The site on this bacterial DUF2442 domain-containing protein poses a mixed chemical problem. Exposed hydrophobic side chains sit among acidic loop residues, with a short helix and a basic tail nearby, so a binder has to cover greasy surface while accommodating charges and backbone polar groups. The binder here is a 125-residue nanobody. All structures and outcomes below come from a prediction model, and real binding may differ.

Target sequence: MAAAERRHTRAIAWDHTGDGVVPYRATIDGRVHEIRINDFPAEPLYTLLVDGEEVEDLDDWPVAWTRPATPQALLDKLANAKRT

Starting nanobody: QVQLQESGGGLVQAGGSLRLSCAASGRTVSINSIGWFRKAPGKEREFVAAIRLIDGVLYYADSVKGRFAFSRDNAKNTVYLQMNSLKPEDTAVYYCVALVKYIIGSSKKFKIVYWGQGTQVTVSS

Here is the predicted structure of the unmutated complex.
């Protein structure tokens, strides 16, 4: 069993970072975990980083993980950006 | 916002064919890439096929190359997945996916992934 399998079964409630490329973060066992959205389809859809280091690529979120809603402030910025 | 609506799923015998459709609506000019994933019971969701829209390059998973053909109709904002020579292991819910990219201000990048609700494909032996 790899460390990835242990992470995938662990209940994790992710926070939104406010960043549009690395929008999800959680601190687990004292280490910062982040999920980056990649340039699909040339890259896998997501990459997990632990303390800034790429540790695995993902195409699906494990069932045990809870994704935060996108903050309204970011959604408002998108509405304005689409006017051009 | 982008909305994705899949159609064309169903039950088919091994060796048969189906064509899936994904109609995109909303702010479709911001779509960078669009494609298909599938999820079979007991398995993680896996990549099937996609197009990168800026250059039209097509990507296929090895398991479907030569059997599935991706195409699009830009006038209708619709992509298709022609699935031929279907096998029982192709049984899955097929999801349309779009990666939308924005630049806000001079350099702030923003990426959002949109998913359809899925369409069931069942291939009987």
């Amino acid at each position: 069993m790899a460390a990835a399998e242990r992470r995938h079964t662990r209940a994790i409630a992710w926070d939104h970072t406010g960043d549009g490329v690395v929008p999800y973060r959680a601190t687990i066992d004292g280490r910062v975990h982040e999920i980056r959205i990649n340039d699909f389809p040339a890259e896998p859809l997501y990459t997990l980083l632990v303390d800034g280091e790429e540790v695995e690529d993902l195409d699906d979120w494990p069932v045990a993980w809870t994704r935060p809603a996108t903050p309204q402030a970011l959604l408002d910025k998108l509405a304005n950006a689409k006017r051009t | 916002q982008v909305q994705l609506q899949e159609s064309g799923g169903g039950l088919v015998q091994a060796g048969g064919s189906l064509r899936l459709s994904c109609a995109a609506s909303g702010r479709t000019v911001s779509i960078n890439s669009i494609g298909w994933f599938r999820k079979a019971p007991g398995k993680e969701r896996e990549f099937v096929a996609a197009i990168r829209l800026i250059d039209g390059v097509l990507y296929y998973a090895d398991s479907v190359k030569g059997r599935f053909a991706f195409s699009r109709d830009n006038a209708k904002n619709t992509v298709y997945l022609q699935m031929n020579s279907l096998k029982p292991e192709d049984t899955a819910v097929y999801y349309c996916v779009a990666l939308v990219k924005y630049i806000i201000g001079s350099s702030k990048k923003f990426k959002i992934v949109y998913w359809g609700q899925g369409t069931q494909v069942t291939v009987s032996s």

Numbering runs sequentially along each chain, with no antibody scheme. At the start, the nanobody's Ser33, Phe37, Phe47, Ala50, Val97 and Leu99 surround the target's Phe40, while CDR3 also reaches the target's Gly20, Asp39 and helical Leu78. Each trial changes one nanobody residue in the reference, meaning the best design so far.

## Trial 1: Ser30

The first change puts tyrosine in place of Ser30, a CDR1 residue with no steady target contact. The variant comes out ahead in the prediction and becomes the reference. Tyr30 hydrogen-bonds to the backbone of the target's Ala81 and lies against Lys82 and Arg83. Its ring probably covers tail surface that serine cannot reach.

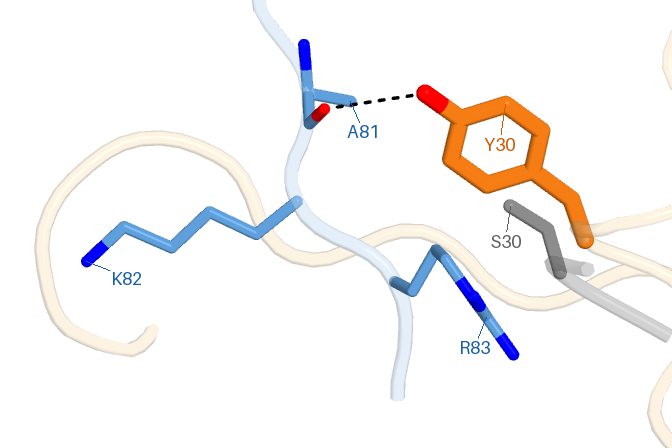
Tyrosine (orange) in place of Ser30 (gray), with the target's Ala81, Lys82 and Arg83 in blue. Only one of the repeated predictions is pictured each time, with dashes for its possible hydrogen bonds; some don't hold up in repeat predictions, and the text doesn't count them.

## Trial 2: Arg27

Valine goes in place of Arg27 in CDR1, which hydrogen-bonds to the backbone of the target's Leu78. This design falls behind in the prediction. Val27 makes no steady contact, and Tyr30 loses its hold on the target's Ala81 and Lys82. Although new contacts appear elsewhere, arginine seems to help anchor the loop at the helix end.

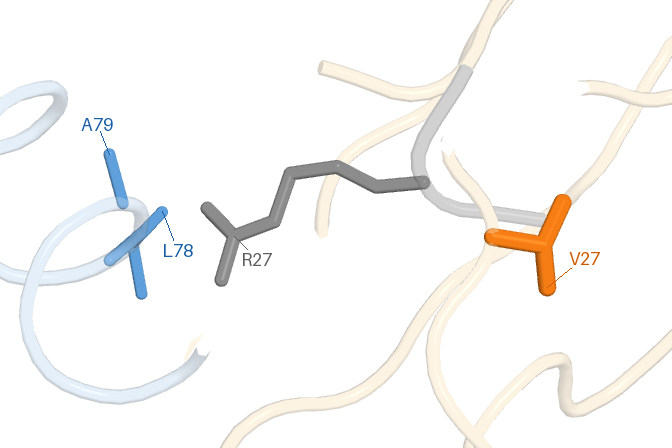
Valine in place of Arg27, with the target's Leu78 and Ala79.

## Trial 3: Tyr30

Phenylalanine in place of Tyr30 alters the residue touching the target's Ala81, Lys82 and Arg83. The prediction puts the two level, so tyrosine stays. Phe30 rests on all three residues without the hydrogen bond, suggesting that the ring matters more than the hydroxyl.

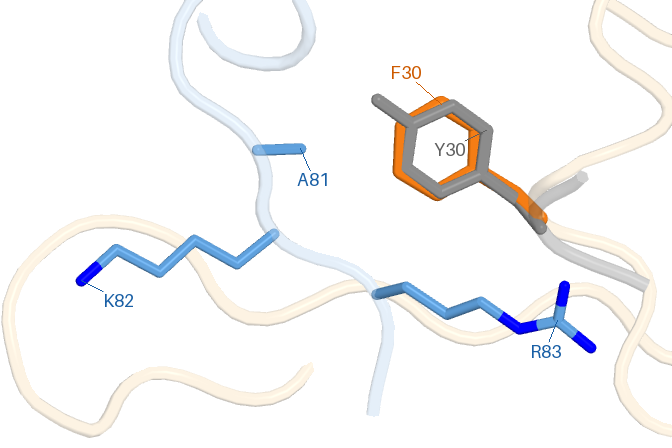
Phenylalanine in place of Tyr30, with the target's Ala81, Lys82 and Arg83.

## Trial 4: Tyr30

With lysine in place of Tyr30, the same contacts with the target's tail are tested. The variant comes out behind. Of those three target residues, Lys30 touches only Arg83. A flexible, positive side chain is probably a poor substitute for a flat ring beside two basic residues.

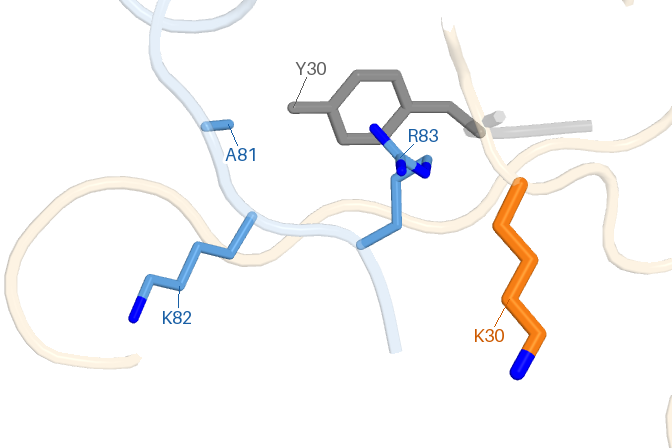
Lysine in place of Tyr30, with the target's Ala81, Lys82 and Arg83.

## Trial 5: Lys109

In CDR3, valine goes in place of Lys109, which only grazes the target's Gly20 and Val21. The prediction is essentially unchanged, and lysine is retained. Val109 settles against the target's Val21, but this small hydrophobic contact apparently adds little.

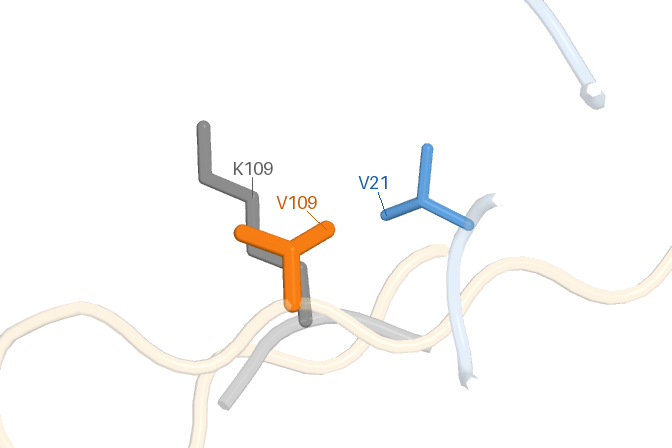
Valine in place of Lys109, with the target's Val21.

## Trial 6: Arg52

Glutamate in place of Arg52 reverses a CDR2 charge in marginal contact with the target's Pro41 and Ala42. The result is far behind the reference, and the model cannot place the nanobody with confidence. Repulsion from the acidic site is possible, but arginine's sparse contacts do not explain so large an effect.

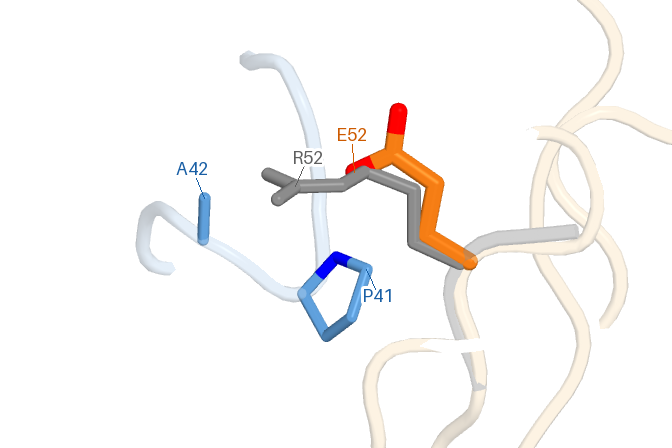
Glutamate in place of Arg52, overlaid on the earlier pose, with the target's Pro41 and Ala42.

## Trial 7: Val97

Next is phenylalanine in place of Val97, the CDR3 residue lying against the target's Phe40. It comes out far behind in the prediction. Phe97 still touches that ring, but the nanobody's Ser33 and Ala50 no longer pack against it. The extra bulk likely crowds the pocket that receives Phe40.

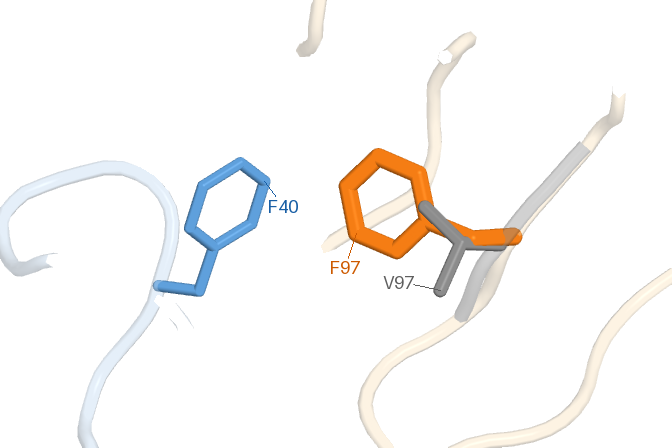
Phenylalanine in place of Val97, with the target's Phe40.

## Trial 8: Lys111

Asparagine goes in place of Lys111 in CDR3. The lysine hydrogen-bonds to the backbones of the target's Gly20 and Ile37, packs against Ile37 and forms a salt bridge with Asp39. The prediction leaves this variant behind. Asn111 keeps all of these except the salt bridge, so a shorter, neutral side chain seems less suited to this acidic spot.

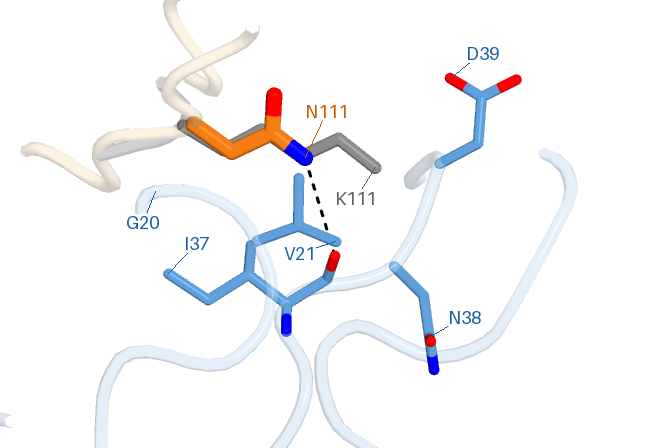
Asparagine in place of Lys111, with the target's Gly20, Ile37 and Asp39.

## Trial 9: Lys111

Arginine in place of Lys111 probes the same links to the target's Gly20, Ile37 and Asp39. The two come out about even, and lysine remains. Arg111 also lacks the salt bridge, but keeps both hydrogen bonds and adds packing against the target's Val21 and Asn38. That particular bridge therefore looks dispensable, given a long, positive side chain.

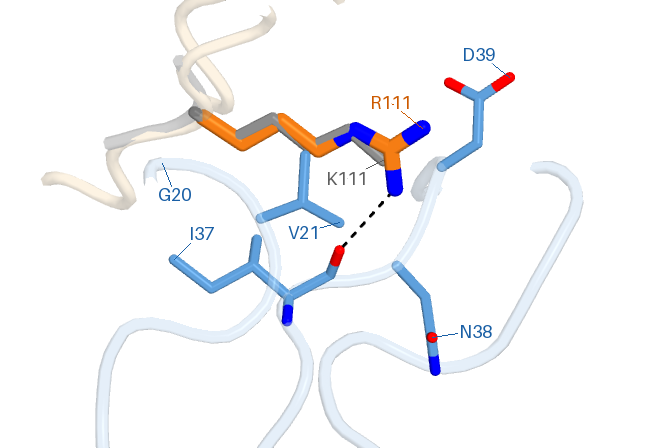
Arginine in place of Lys111, with the target's Gly20, Val21, Ile37, Asn38 and Asp39.

## Trial 10: Tyr30

Here valine goes in place of Tyr30, whose side chain lies along the target's residues 81 to 83. The change puts the design behind in the prediction. Val30 hardly reaches the target's Arg83, and the nanobody's Arg27 loses its hydrogen bond to Leu78. Hydrophobicity without a ring's reach appears insufficient.

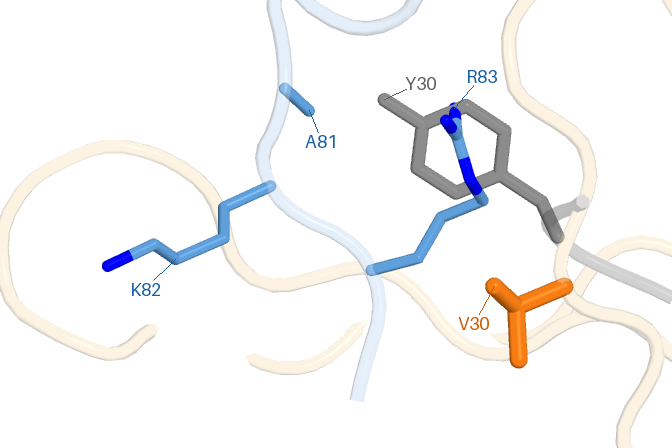
Valine in place of Tyr30, with the target's Ala81, Lys82 and Arg83.

## Trial 11: Ser33

Leucine in place of Ser33 changes a CDR1 residue that both touches the target's Phe40 and hydrogen-bonds to its backbone. This variant lands far behind. Leu33 still contacts Phe40, but the hydrogen bond is gone, the pose shifts, and the nanobody's Phe47 and Ala50 lose that ring. Added bulk and the missing hydroxyl may both contribute.

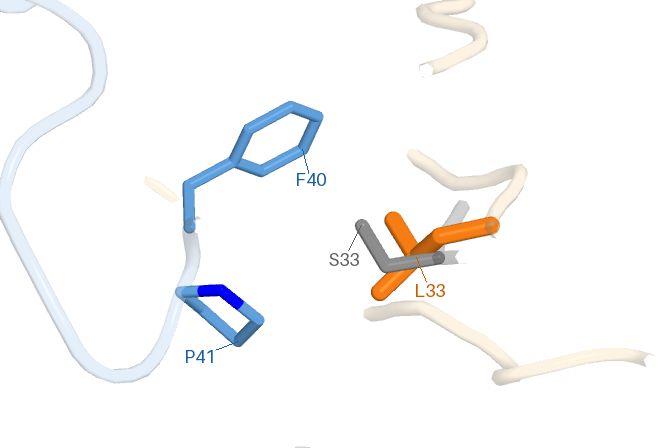
Leucine in place of Ser33, with the target's Phe40 and Pro41.

## Trial 12: Ile112

Phenylalanine goes in place of Ile112, a CDR3 residue that only brushes the target's Leu78. In the prediction it comes out ahead, and the reference now carries Tyr30 and Phe112. The new ring packs against the target's Thr70 and Leu78, while neighboring Lys111 gains contact with the target's Val21. The larger side chain probably fills space that isoleucine leaves open.

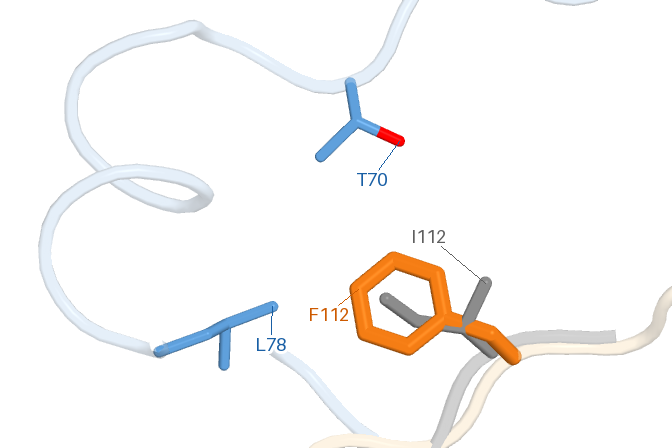
Phenylalanine in place of Ile112, with the target's Thr70 and Leu78.

## Trial 13: Lys109

This trial puts isoleucine in place of Lys109, still only lightly touching the target's Gly20 and Val21. It comes out level and is not adopted. Like valine, Ile109 rests on the target's Val21, again suggesting a tolerant position with little to offer.

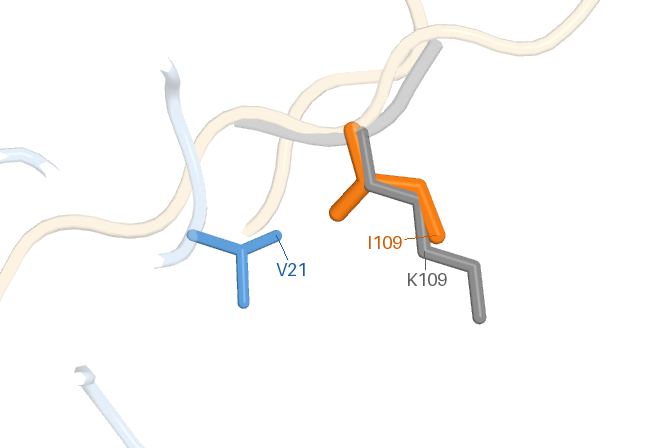
Isoleucine in place of Lys109, with the target's Val21.

## Trial 14: Gly35

Aspartate goes in place of Gly35, at the end of CDR1, which has no steady target contact. The design drops far behind, with no reliable binding pose predicted. Contacts cannot show why, but the position lies between the nanobody's Ser33 and Phe37, so a charged side chain may intrude on the pocket for the target's Phe40.

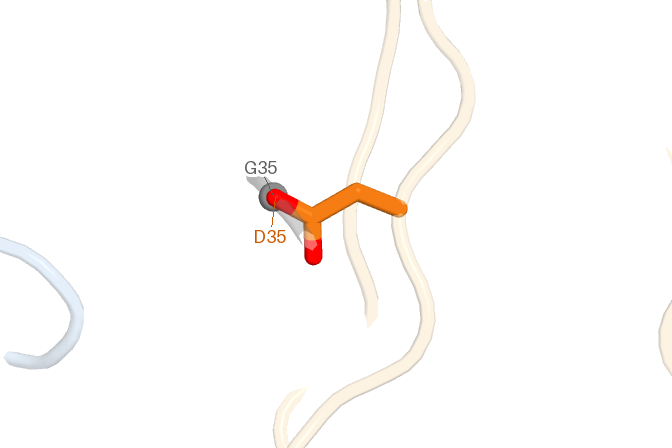
Aspartate in place of Gly35, with no target residue close enough to draw.

## Trial 15: Ile54

Serine in place of Ile54 changes a CDR2 residue that has no lasting contact with the target. The prediction hardly moves, and isoleucine stays. Ser54 makes no steady contact either, so the position probably lies outside the interface.

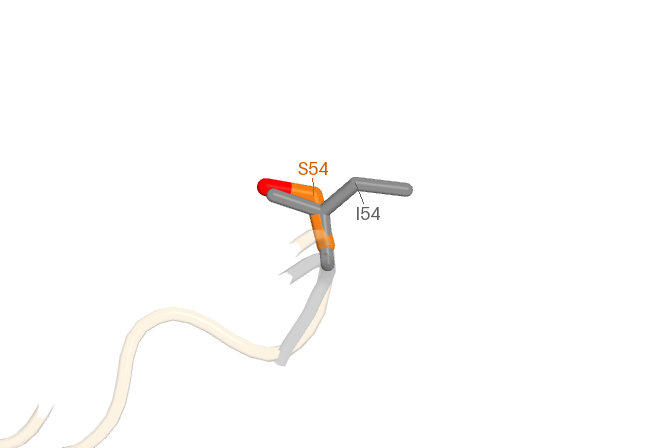
Serine in place of Ile54, with no target residue close enough to draw.

## Trial 16: Arg52

Now phenylalanine goes in place of Arg52, at the fringe of the target's Pro41 and Ala42. It comes out far behind the reference. The pose shifts, and Phe52 finds no steady contact. Since a neutral replacement fares badly too, glutamate's negative charge cannot be the whole story. Arginine may supply a useful positive charge or support the local structure, though the contacts do not settle this.

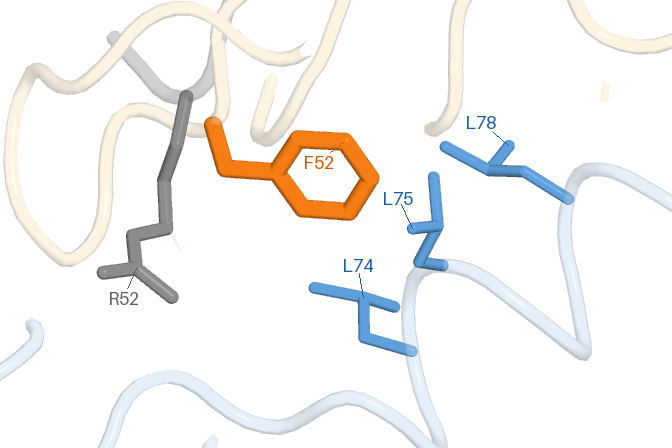
Phenylalanine in place of Arg52, with the earlier binder overlaid on the new pose and the target's Leu74, Leu75 and Leu78 shown.

## Trial 17: Ile103

Phenylalanine goes in place of Ile103 in CDR3, which shares a backbone hydrogen bond with the target's Lys82 and packs against Lys82, Arg83 and Thr84. The variant comes out behind. Phe103 keeps the hydrogen bond but packs only against Thr84, so the branched side chain seems to fit the tail better.

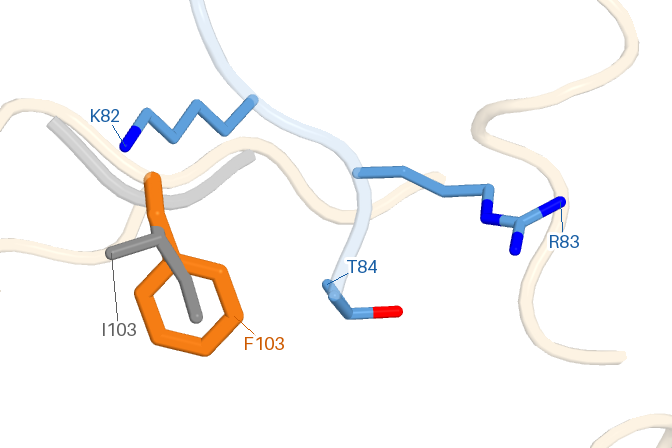
Phenylalanine in place of Ile103, with the target's Lys82, Arg83 and Thr84.

## Trial 18: Phe110

Alanine in place of Phe110 changes a CDR3 residue lying against the target's Gly20, Leu74 and Leu78. The prediction puts it ahead, making it the reference. Ala110 keeps only the Gly20 contact, while the nanobody's Asn32 gains a hydrogen bond to the target's Thr84. Lost packing does not explain a gain; perhaps, with Phe112 now on Leu78, the second ring is crowded.

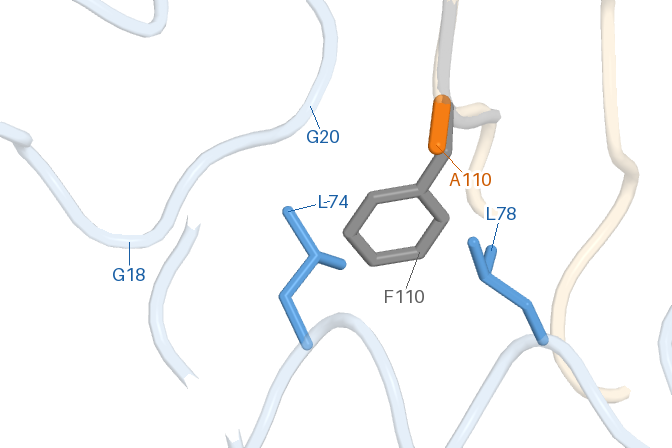
Alanine in place of Phe110, with the target's Gly20, Leu74 and Leu78.

## What the target wants

The best design carries Tyr30, Ala110 and Phe112. It comes out far ahead of the start in the prediction, with a confidently modelled interface.

Final nanobody: QVQLQESGGGLVQAGGSLRLSCAASGRTVYINSIGWFRKAPGKEREFVAAIRLIDGVLYYADSVKGRFAFSRDNAKNTVYLQMNSLKPEDTAVYYCVALVKYIIGSSKKAKFVYWGQGTQVTVSS

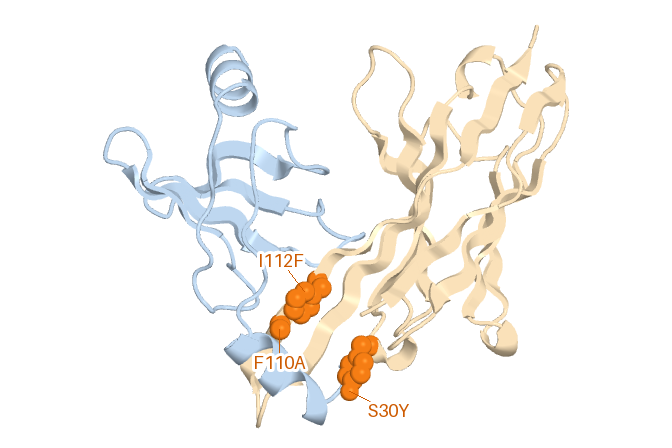
The final complex, with the target in pale blue, the nanobody in pale orange and the changed side chains as orange spheres.

The predictions favor keeping the pocket around the target's Phe40 and Pro41 intact. That means small residues at nanobody positions 33, 35 and 97, alongside Phe37, Phe47, Ala50 and Leu99, which are in contact but untested. The target's acidic residues meet positive side chains: Lys101 and Lys111 at Asp39, and Arg45 at Asp60. Arginine serves about equally at position 111, and Arg52 is worth keeping despite its sparse contacts.

Along the target's helix and tail, the predictions favor arginine at nanobody position 27, an aromatic ring at 30, isoleucine at 103 and phenylalanine at 112. Alanine is favored at 110, though it is tested only with Phe112 present. Positions 54 and 109 tolerate the changes tried.

The changes the model most disfavors add bulk or negative charge around the Phe40 pocket, or remove Arg52. Larger side chains appear to help only where there is uncovered target surface and room to reach it.